The target is bacterial ribosome-recycling factor, which helps take ribosomes apart after translation. Its binding site combines two helical surfaces with neighbouring loops, mixing hydrophobic patches and charged side chains.

Target sequence: MSHPALTEMQAKMKKALDYTLHEFSSIHTGKASPVMVESVMVEAYGSMQQLKACAAITTPDARLIQIQPWDKGITQAIVKAIQMANLGLNPTVDGANVRIPLPELSRERRQDFVKVANRMAEEGRVHIRNVRRDTMDALKKAQKDGKISEDELKRYEKEAQTATDKTIKDIGDHLAKKEKELLNV

Starting minibinder: SEKLKELMLKAWLAFIEADKADEAVKKSGGSKGDKKKAEEASENKVSAIMEYIRYKNEEEAKQ

Predicted complex (target, then binder):
Amino acid sequence: MSHPALTEMQAKMKKALDYTLHEFSSIHTGKASPVMVESVMVEAYGSMQQLKACAAITTPDARLIQIQPWDKGITQAIVKAIQMANLGLNPTVDGANVRIPLPELSRERRQDFVKVANRMAEEGRVHIRNVRRDTMDALKKAQKDGKISEDELKRYEKEAQTATDKTIKDIGDHLAKKEKELLNV
Amino acid sequence: SEKLKELMLKAWLAFIEADKADEAVKKSGGSKGDKKKAEEASENKVSAIMEYIRYKNEEEAKQ
Repeated sequence: MSHPALTEMQAKMKKALDYTLHEFSSIHTGKASPVMVESVMVEAYGSMQQLKACAAITTPDARLIQIQPWDKGITQAIVKAIQMANLGLNPTVDGANVRIPLPELSRERRQDFVKVANRMAEEGRVHIRNVRRDTMDALKKAQKDGKISEDELKRYEKEAQTATDKTIKDIGDHLAKKEKELLNV
Repeated sequence: SEKLKELMLKAWLAFIEADKADEAVKKSGGSKGDKKKAEEASENKVSAIMEYIRYKNEEEAKQ
């Protein structure tokens, strides 16, 4: 039967690991998404409206945002609104639609994201080590209070260190995979 | 959201500042002062990108 402090440690380490891996998955390779522009405010019909309220926003491929106004008459207002939002986007008009090409990520931008992933991984590893330290402190207190023997303390501390090493290795393995993904295009 | 737009702009400005700092290093032939500024600009850029990603993740979790 495992000690309650080790059970709590395992739950906290899993949560910290999952958080770090989710952050890795949140680093995009430049994929277009409607959320990039959907709340841009457009001056139309004498009022300010969100873009999503006056146009269909689609992503036909990973490098293109396409905006189809419900009313052709507001096409230029949409272009102006996107330019005025100062998001670094360069909208163009194609018939009744507004198209926003996204450039592929340069090697410099991919290297920036590698640095971000590494910083996220280091923060995750620090969190894992803090969980281990809290666990070790709880186990030492339990031994001091006479609730576990010195031999049990040594066994539990080894279990805590083993779980720590495994979790840190898991972070490192996923980081290496993310680095390959970001740099191989 | 206005906060997401603000964070995106902050990250964009950090990219611009890092490019400026990198150019200063090239012009000075790699002076110590310019290299220090470029390192700081790179750290600011990484921090701004992380802040944007974390805020976006938090907003998506609310939905």

All structures and binding effects here are computed estimates that experiments would have to confirm. Each mutant is made from, and compared with, the running best.

## Mutant 1

Problem: What does K26R+K27E+K36R+M50I do to the starting design?

Solution: Computed binding goes up, making this the running best. Binder positions 26, 27 and 36 have no lasting target contact before or after. On helix 2, Ile50 keeps methionine's packing against the target's Val116 and Arg119 but gives up Met120. A stiffer hydrophobic side chain may suit this patch, though no swap can be credited alone.

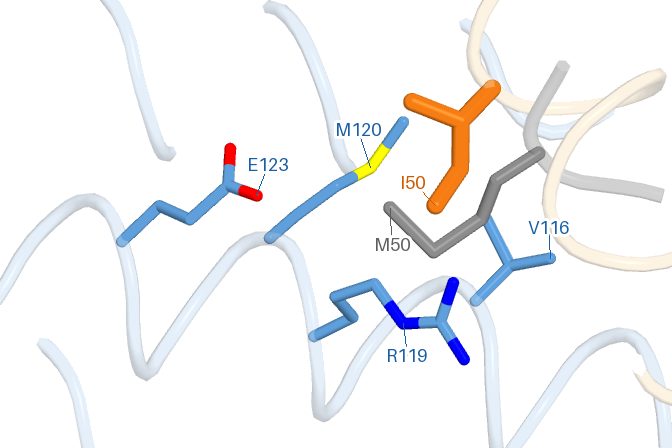
M50I near target Val116, Arg119, Met120 and Glu123, with the old side chain gray, the new one orange and target residues blue. Throughout, dashed lines are the polar contacts of just the one model drawn; the text counts only contacts that most of the models share.

## Mutant 2

Problem: How does S42Y+I53F, adding two rings to helix 2, fare?

Solution: It is predicted to bind more weakly and cannot be placed reliably. The binder's Ser42 had hydrogen-bonded to target Asp112 and Lys115, while its Ile53 nestled against Ser26, Ile27 and Met120. Either spot may lack room for a ring.

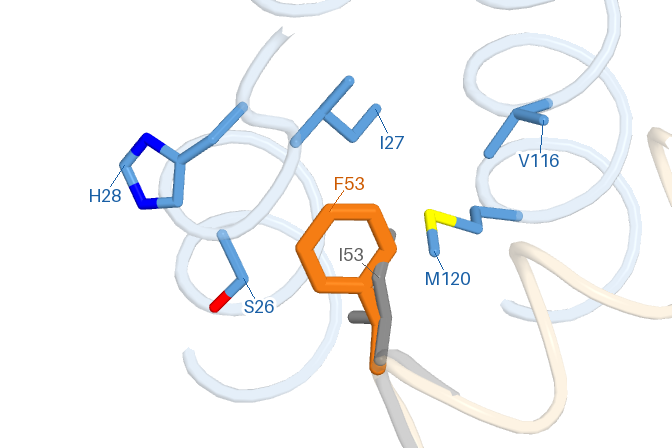
I53F laid onto the earlier pose, near target Ser26, Ile27 and Met120.

## Mutant 3

Problem: What follows from W12M+I16L+D19I+S47Y?

Solution: Predicted binding is much weaker, with no dependable pose. On helix 1, Trp12 had covered the target's Met36 and Leu89 and hydrogen-bonded to its Leu87 backbone. Binder Ile16 lay against Leu87, Asp19 paired with Arg109, and Ser47 grazed Arg119. Methionine and isoleucine cannot reproduce the hydrogen bond and salt bridge, which may contribute.

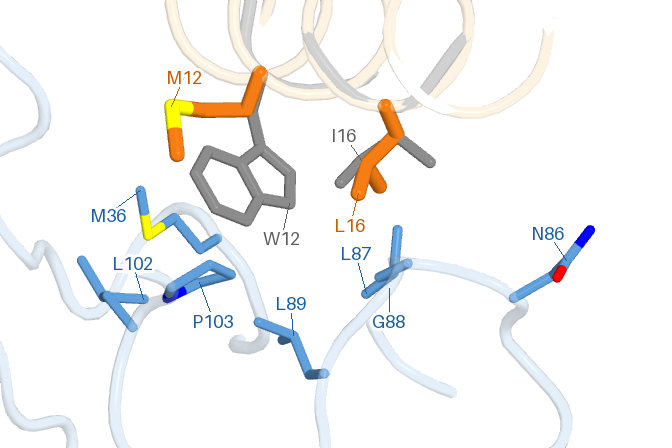
W12M+I16L laid onto the earlier pose, near target Met36, Leu87 and Leu89.

## Mutant 4

Problem: Does F15Q+K20R, on helix 1, change anything?

Solution: The pair is expected to enhance affinity and is carried forward. Binder Gln15 rests on target Arg109, as phenylalanine did. Where Lys20 only brushed target Asn86, Arg20 packs against it and hydrogen-bonds to its side chain and backbone, plausibly through arginine's broader set of donors. Binder Asp19 and Lys45 also gain contacts with Arg109, and Val46 with Asp112.

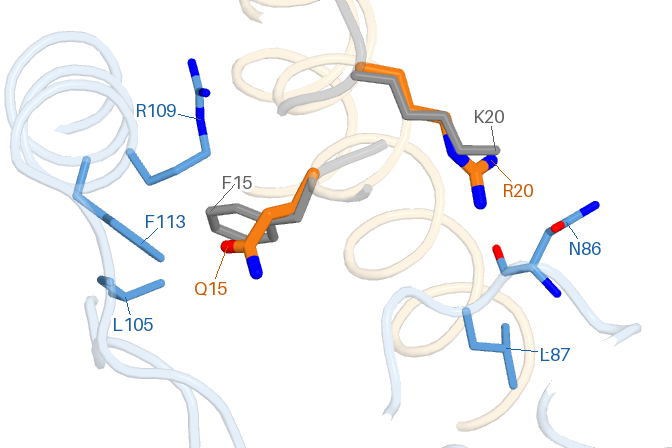
F15Q+K20R near target Asn86, Leu87 and Arg109.

## Mutant 5

Problem: What about L13I+R54N, one swap on each helix?

Solution: This is expected to be a far weaker binder, and its position is uncertain. Binder Leu13 hardly reached target Leu87, but Arg54 formed salt bridges with the target's Glu23 and Glu123. Short, neutral asparagine cannot replace those, making it the likelier cause.

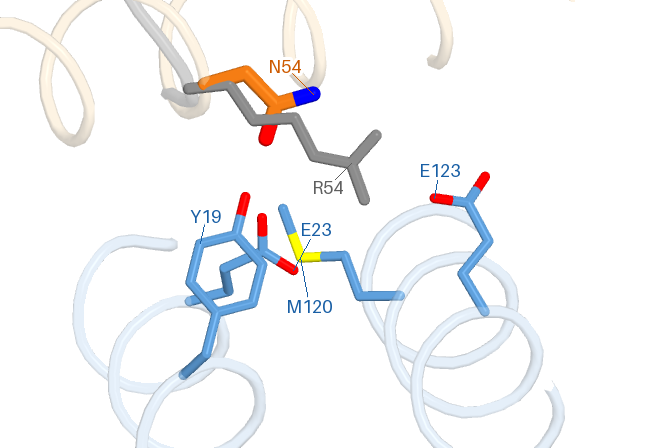
R54N laid onto the earlier pose, near target Glu23 and Glu123.

## Mutant 6

Problem: How does helix 1 respond to R20K+D22T?

Solution: Computed binding goes down sharply. Binder Lys20 loses arginine's hold on target Asn86, and Thr22 loses aspartate's salt bridge to target Arg109. The binder's Met8, Trp12 and Ile16 also shed contacts, suggesting that the helix loosens along its length.

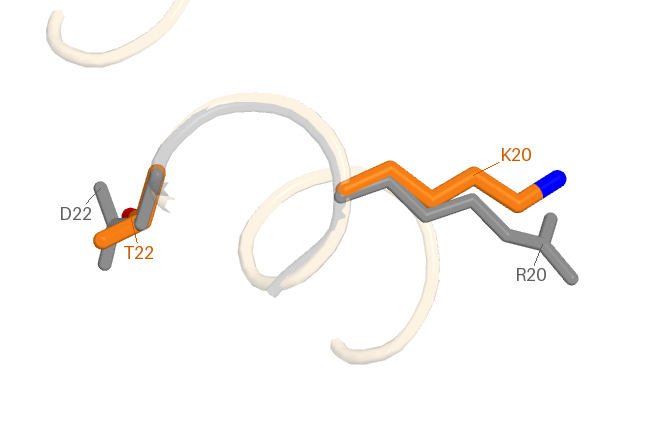
R20K+D22T with the old binder laid onto the new pose, and no target residue close enough to draw.

## Mutant 7

Problem: What does M8A+R20K+I50M+E58R bring?

Solution: Predicted binding is far weaker. Binder Met8 had lain across target Ser33 and Val35, whereas alanine scarcely reaches Val35. Lys20 only skims target Asn86, and binder Asp22 loses its bridge to Arg109. Met50 regains target Met120, and position 58 stays out of contact. The losses along helix 1 probably dominate.

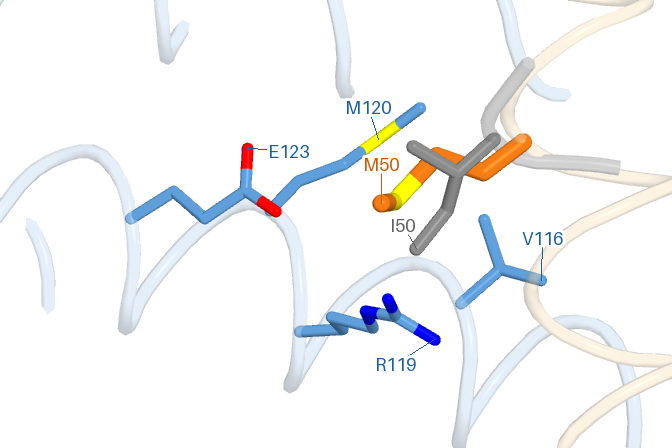
I50M near target Val116, Arg119, Met120 and Glu123.

## Mutant 8

Problem: Where does W12F+N57T lead?

Solution: It is expected to reduce affinity greatly, and no trustworthy pose emerges. Phenylalanine is aromatic but lacks the ring NH that binder Trp12 offered the target's Leu87 backbone. Threonine may also be too short to copy binder Asn57, which leaned on target His22 and hydrogen-bonded to Ser26. Either could be responsible.

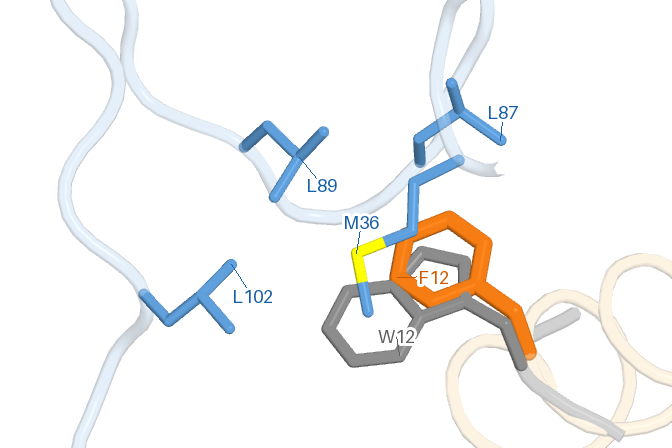
W12F laid onto the earlier pose, near target Met36, Leu87 and Leu89.

## Mutant 9

Problem: What happens with L9Y alone?

Solution: The mutant is predicted to bind much more weakly. Binder Leu9 grazed target Met36, and tyrosine merely grazes Val35. Meanwhile, binder Lys5 loses its salt bridge to Glu38, Met8 leaves Ser33, and Trp12 loses its hydrogen bond to Leu87. The bulky ring probably displaces this end of helix 1.

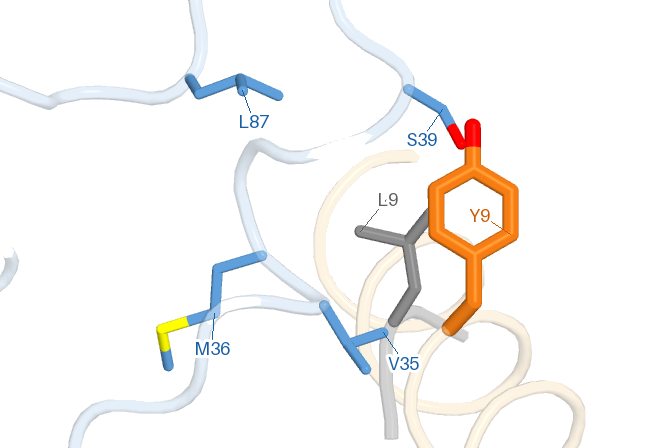
L9Y near target Val35, Met36, Ser39 and Leu87.

## Mutant 10

Problem: What is the effect of D19Y, midway along the binder's first helix?

Solution: Computed binding goes down. Binder Asp19 packed against target Arg109 and formed a salt bridge with it, while tyrosine makes no lasting contact. Binder Lys45 also loses its hydrogen bond to that arginine's backbone. Negative charge seems to suit this position better than a ring.

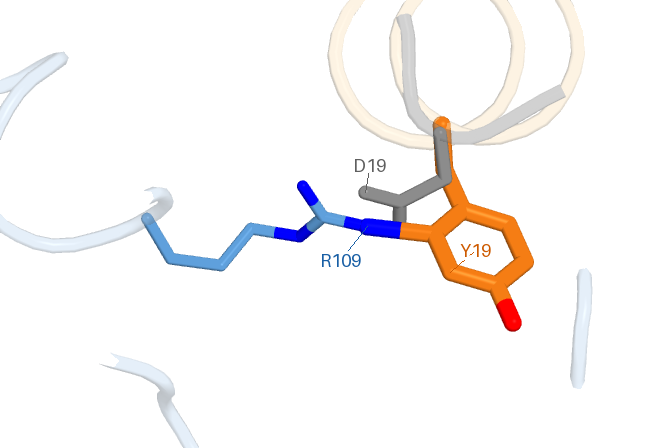
D19Y beside target Arg109.

## Mutant 11

Problem: How does M8F+L13P+S42A+I53V turn out?

Solution: It is expected to be a much weaker binder, with no reliable placement. Proline at binder position 13 may disrupt helix 1. Ala42 cannot hydrogen-bond to target Asp112 or Lys115, Val53 offers less bulk to the Ile27 and Met120 patch, and Phe8 is stiffer than the methionine beside Val35. These effects cannot be separated.

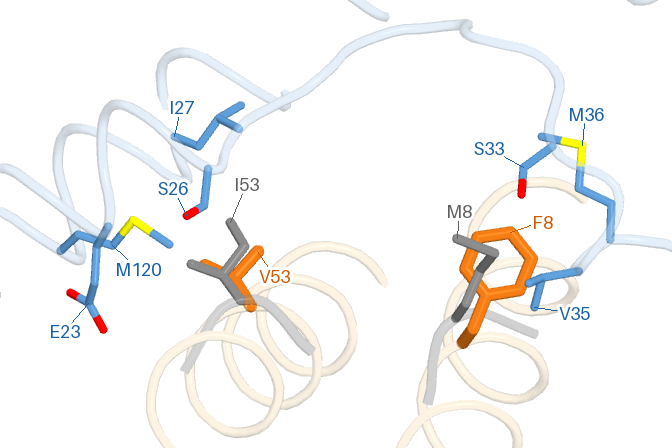
I53V+M8F laid onto the earlier pose, near target Ile27, Ser33, Val35 and Met120.

## Mutant 12

Problem: What does removing one carbon with I16V do?

Solution: Predicted binding is stronger, and this becomes the running best. Binder Val16 packs against target Leu87 just as isoleucine did, and the backbone of binder Ala18 gains a hydrogen bond to target Arg109. The smaller side chain may let helix 1 settle more snugly.

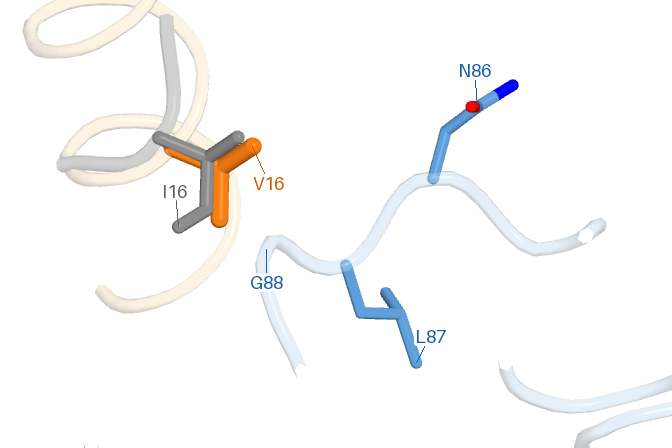
I16V near target Asn86, Leu87 and Gly88.

## Mutant 13

Problem: And N57S, near the end of helix 2?

Solution: This swap is expected to reduce affinity substantially. Serine keeps the hydrogen bond to target Ser26 but loses the packing on His22. Farther away, binder Ala18 and Asp19 lose contacts with target Arg109. Asparagine's extra reach may steady the whole pose, which would also fit the earlier threonine result.

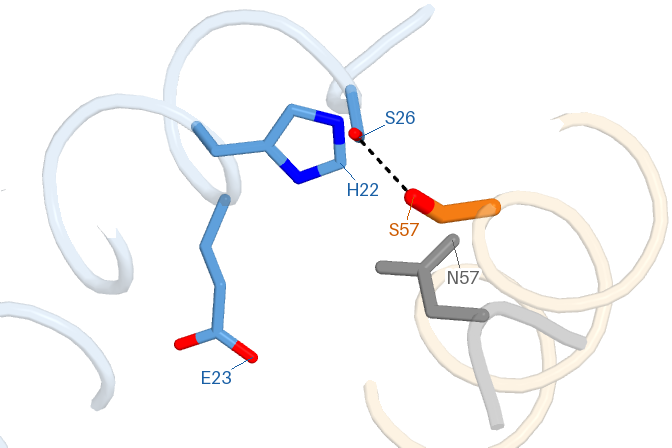
N57S near target His22, Glu23 and Ser26.

## Mutant 14

Problem: What comes of A18E+E43I, adding one charge and removing another?

Solution: Computed binding drops steeply. Binder Ala18 had packed and hydrogen-bonded with target Arg109, whereas Glu18 sits near target Asp112, where like charges probably repel. On helix 2, Ile43 trades glutamate's salt bridge with target Arg119 for a faint touch. Both swaps may cost something.

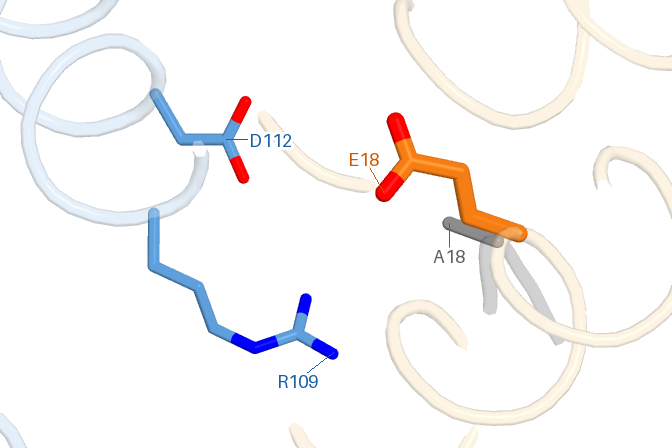
A18E near target Arg109 and Asp112.

## Mutant 15

Problem: How does Q15L+S42T+I49K+I50Q compare?

Solution: Predicted binding is much weaker, and the pose is unresolved. Binder Ile49 had covered target Phe113 and Val116, and Ile50 covered Val116 and Arg119, so lysine and glutamine probably mismatch this oily surface. Any effects of Leu15 near target Arg109 or Thr42 near Asp112 remain hidden.

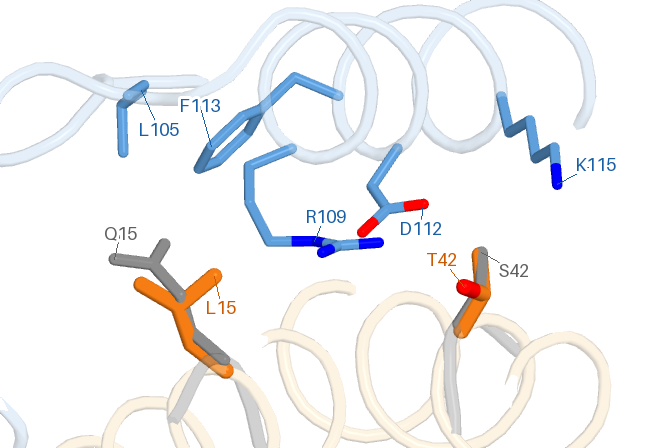
Q15L+S42T laid onto the earlier pose, near target Arg109, Asp112 and Lys115.

## Mutant 16

Problem: What do the two leucines of R20L+V46L do?

Solution: The mutant is predicted to bind far more weakly and cannot be positioned with certainty. Leucine cannot supply binder Arg20's hydrogen bond to the target's Asn86 backbone. It may also crowd the space binder Val46 filled among target Asp112, Lys115 and Val116.

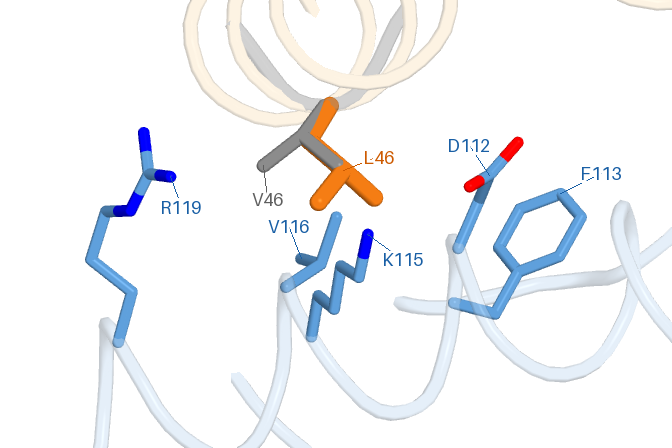
V46L laid onto the earlier pose, near target Asp112, Lys115 and Val116.

## Mutant 17

Problem: What follows when R20S+R54L replaces two arginines?

Solution: Computed binding falls a long way, again without a dependable pose. Binder Ser20 is probably too short to reach target Asn86, and Leu54 cannot pair with target Glu23 or Glu123. This echoes the earlier changes at both positions, though neither has been swapped alone.

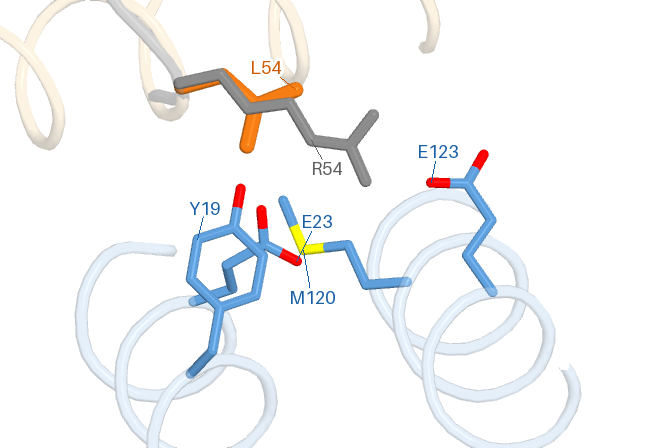
R54L laid onto the earlier pose, near target Glu23 and Glu123.

## Mutant 18

Problem: What does K32P+K45H do on helix 2?

Solution: It is predicted to bind much more tightly and is kept. Binder position 32 has no lasting target contact either way. His45 keeps lysine's packing on target Asp112 and Phe113, and a hydrogen bond to Asp112 replaces the salt bridge. Lysine's unfavourable closeness to positively charged Arg109 disappears, as do its bond to that residue's backbone and binder Ser42's bond to Lys115. Relieved repulsion may explain the gain, but proline could contribute by stiffening the binder.

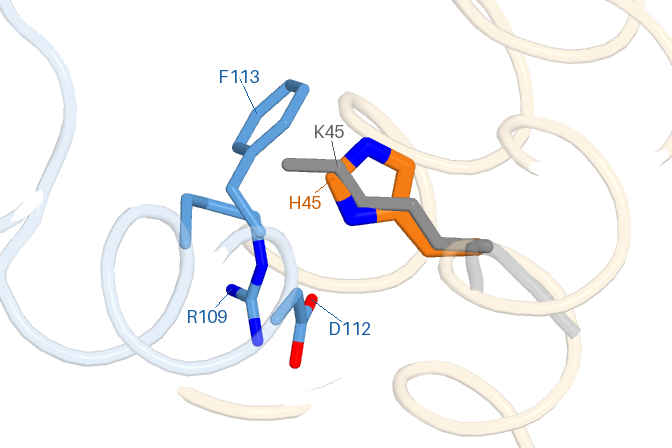
K45H near target Arg109, Asp112 and Phe113.

## What the target wants

The overall best carries F15Q+I16V+K20R+K26R+K27E+K32P+K36R+K45H+M50I. It has a confidently modelled interface and is predicted to bind much more tightly than the start.

Final sequence: SEKLKELMLKAWLAQVEADRADEAVRESGGSPGDKRKAEEASENHVSAIIEYIRYKNEEEAKQ

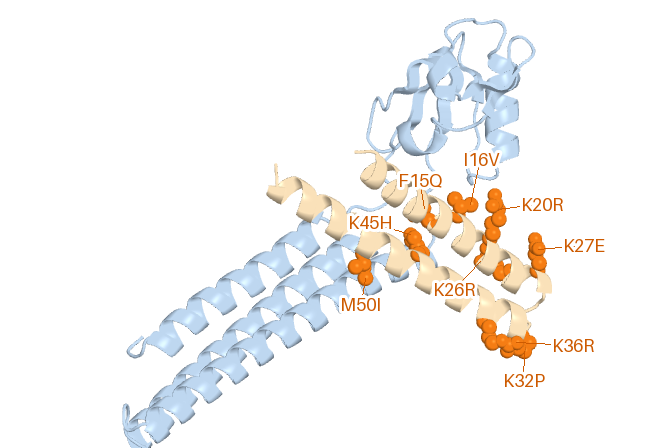
The whole final complex, with the target pale blue, the binder pale orange and side chains that differ from the start as orange spheres.

On binder helix 1, the predictions favor Met8 against target Ser33 and Val35, Trp12 for both packing and its bond to the Leu87 backbone, and a compact Val16. Target Arg109 is best surrounded by the binder's Gln15, small Ala18, and acidic Asp19 and Asp22. Arginine is favored at binder position 20, although its Asn86 contacts do not persist in the final model.

On helix 2, they favor branched hydrophobic residues at 46, 49, 50 and 53, covering target Phe113, Val116, Met120 and Ile27. Polar binder residues border that strip: Ser42 and His45 meet target Asp112, Glu43 meets Arg119, Arg54 meets Glu23 and Glu123, and Asn57 meets His22 and Ser26.

The predictions disfavor tyrosine at binder positions 9 and 19, and a shorter side chain at 57. Evidence from combined swaps also argues against rings at 42 or 53, an acid at 18, proline in the middle of helix 1, polar residues in the hydrophobic strip, and removing the charges that form the bordering salt bridges.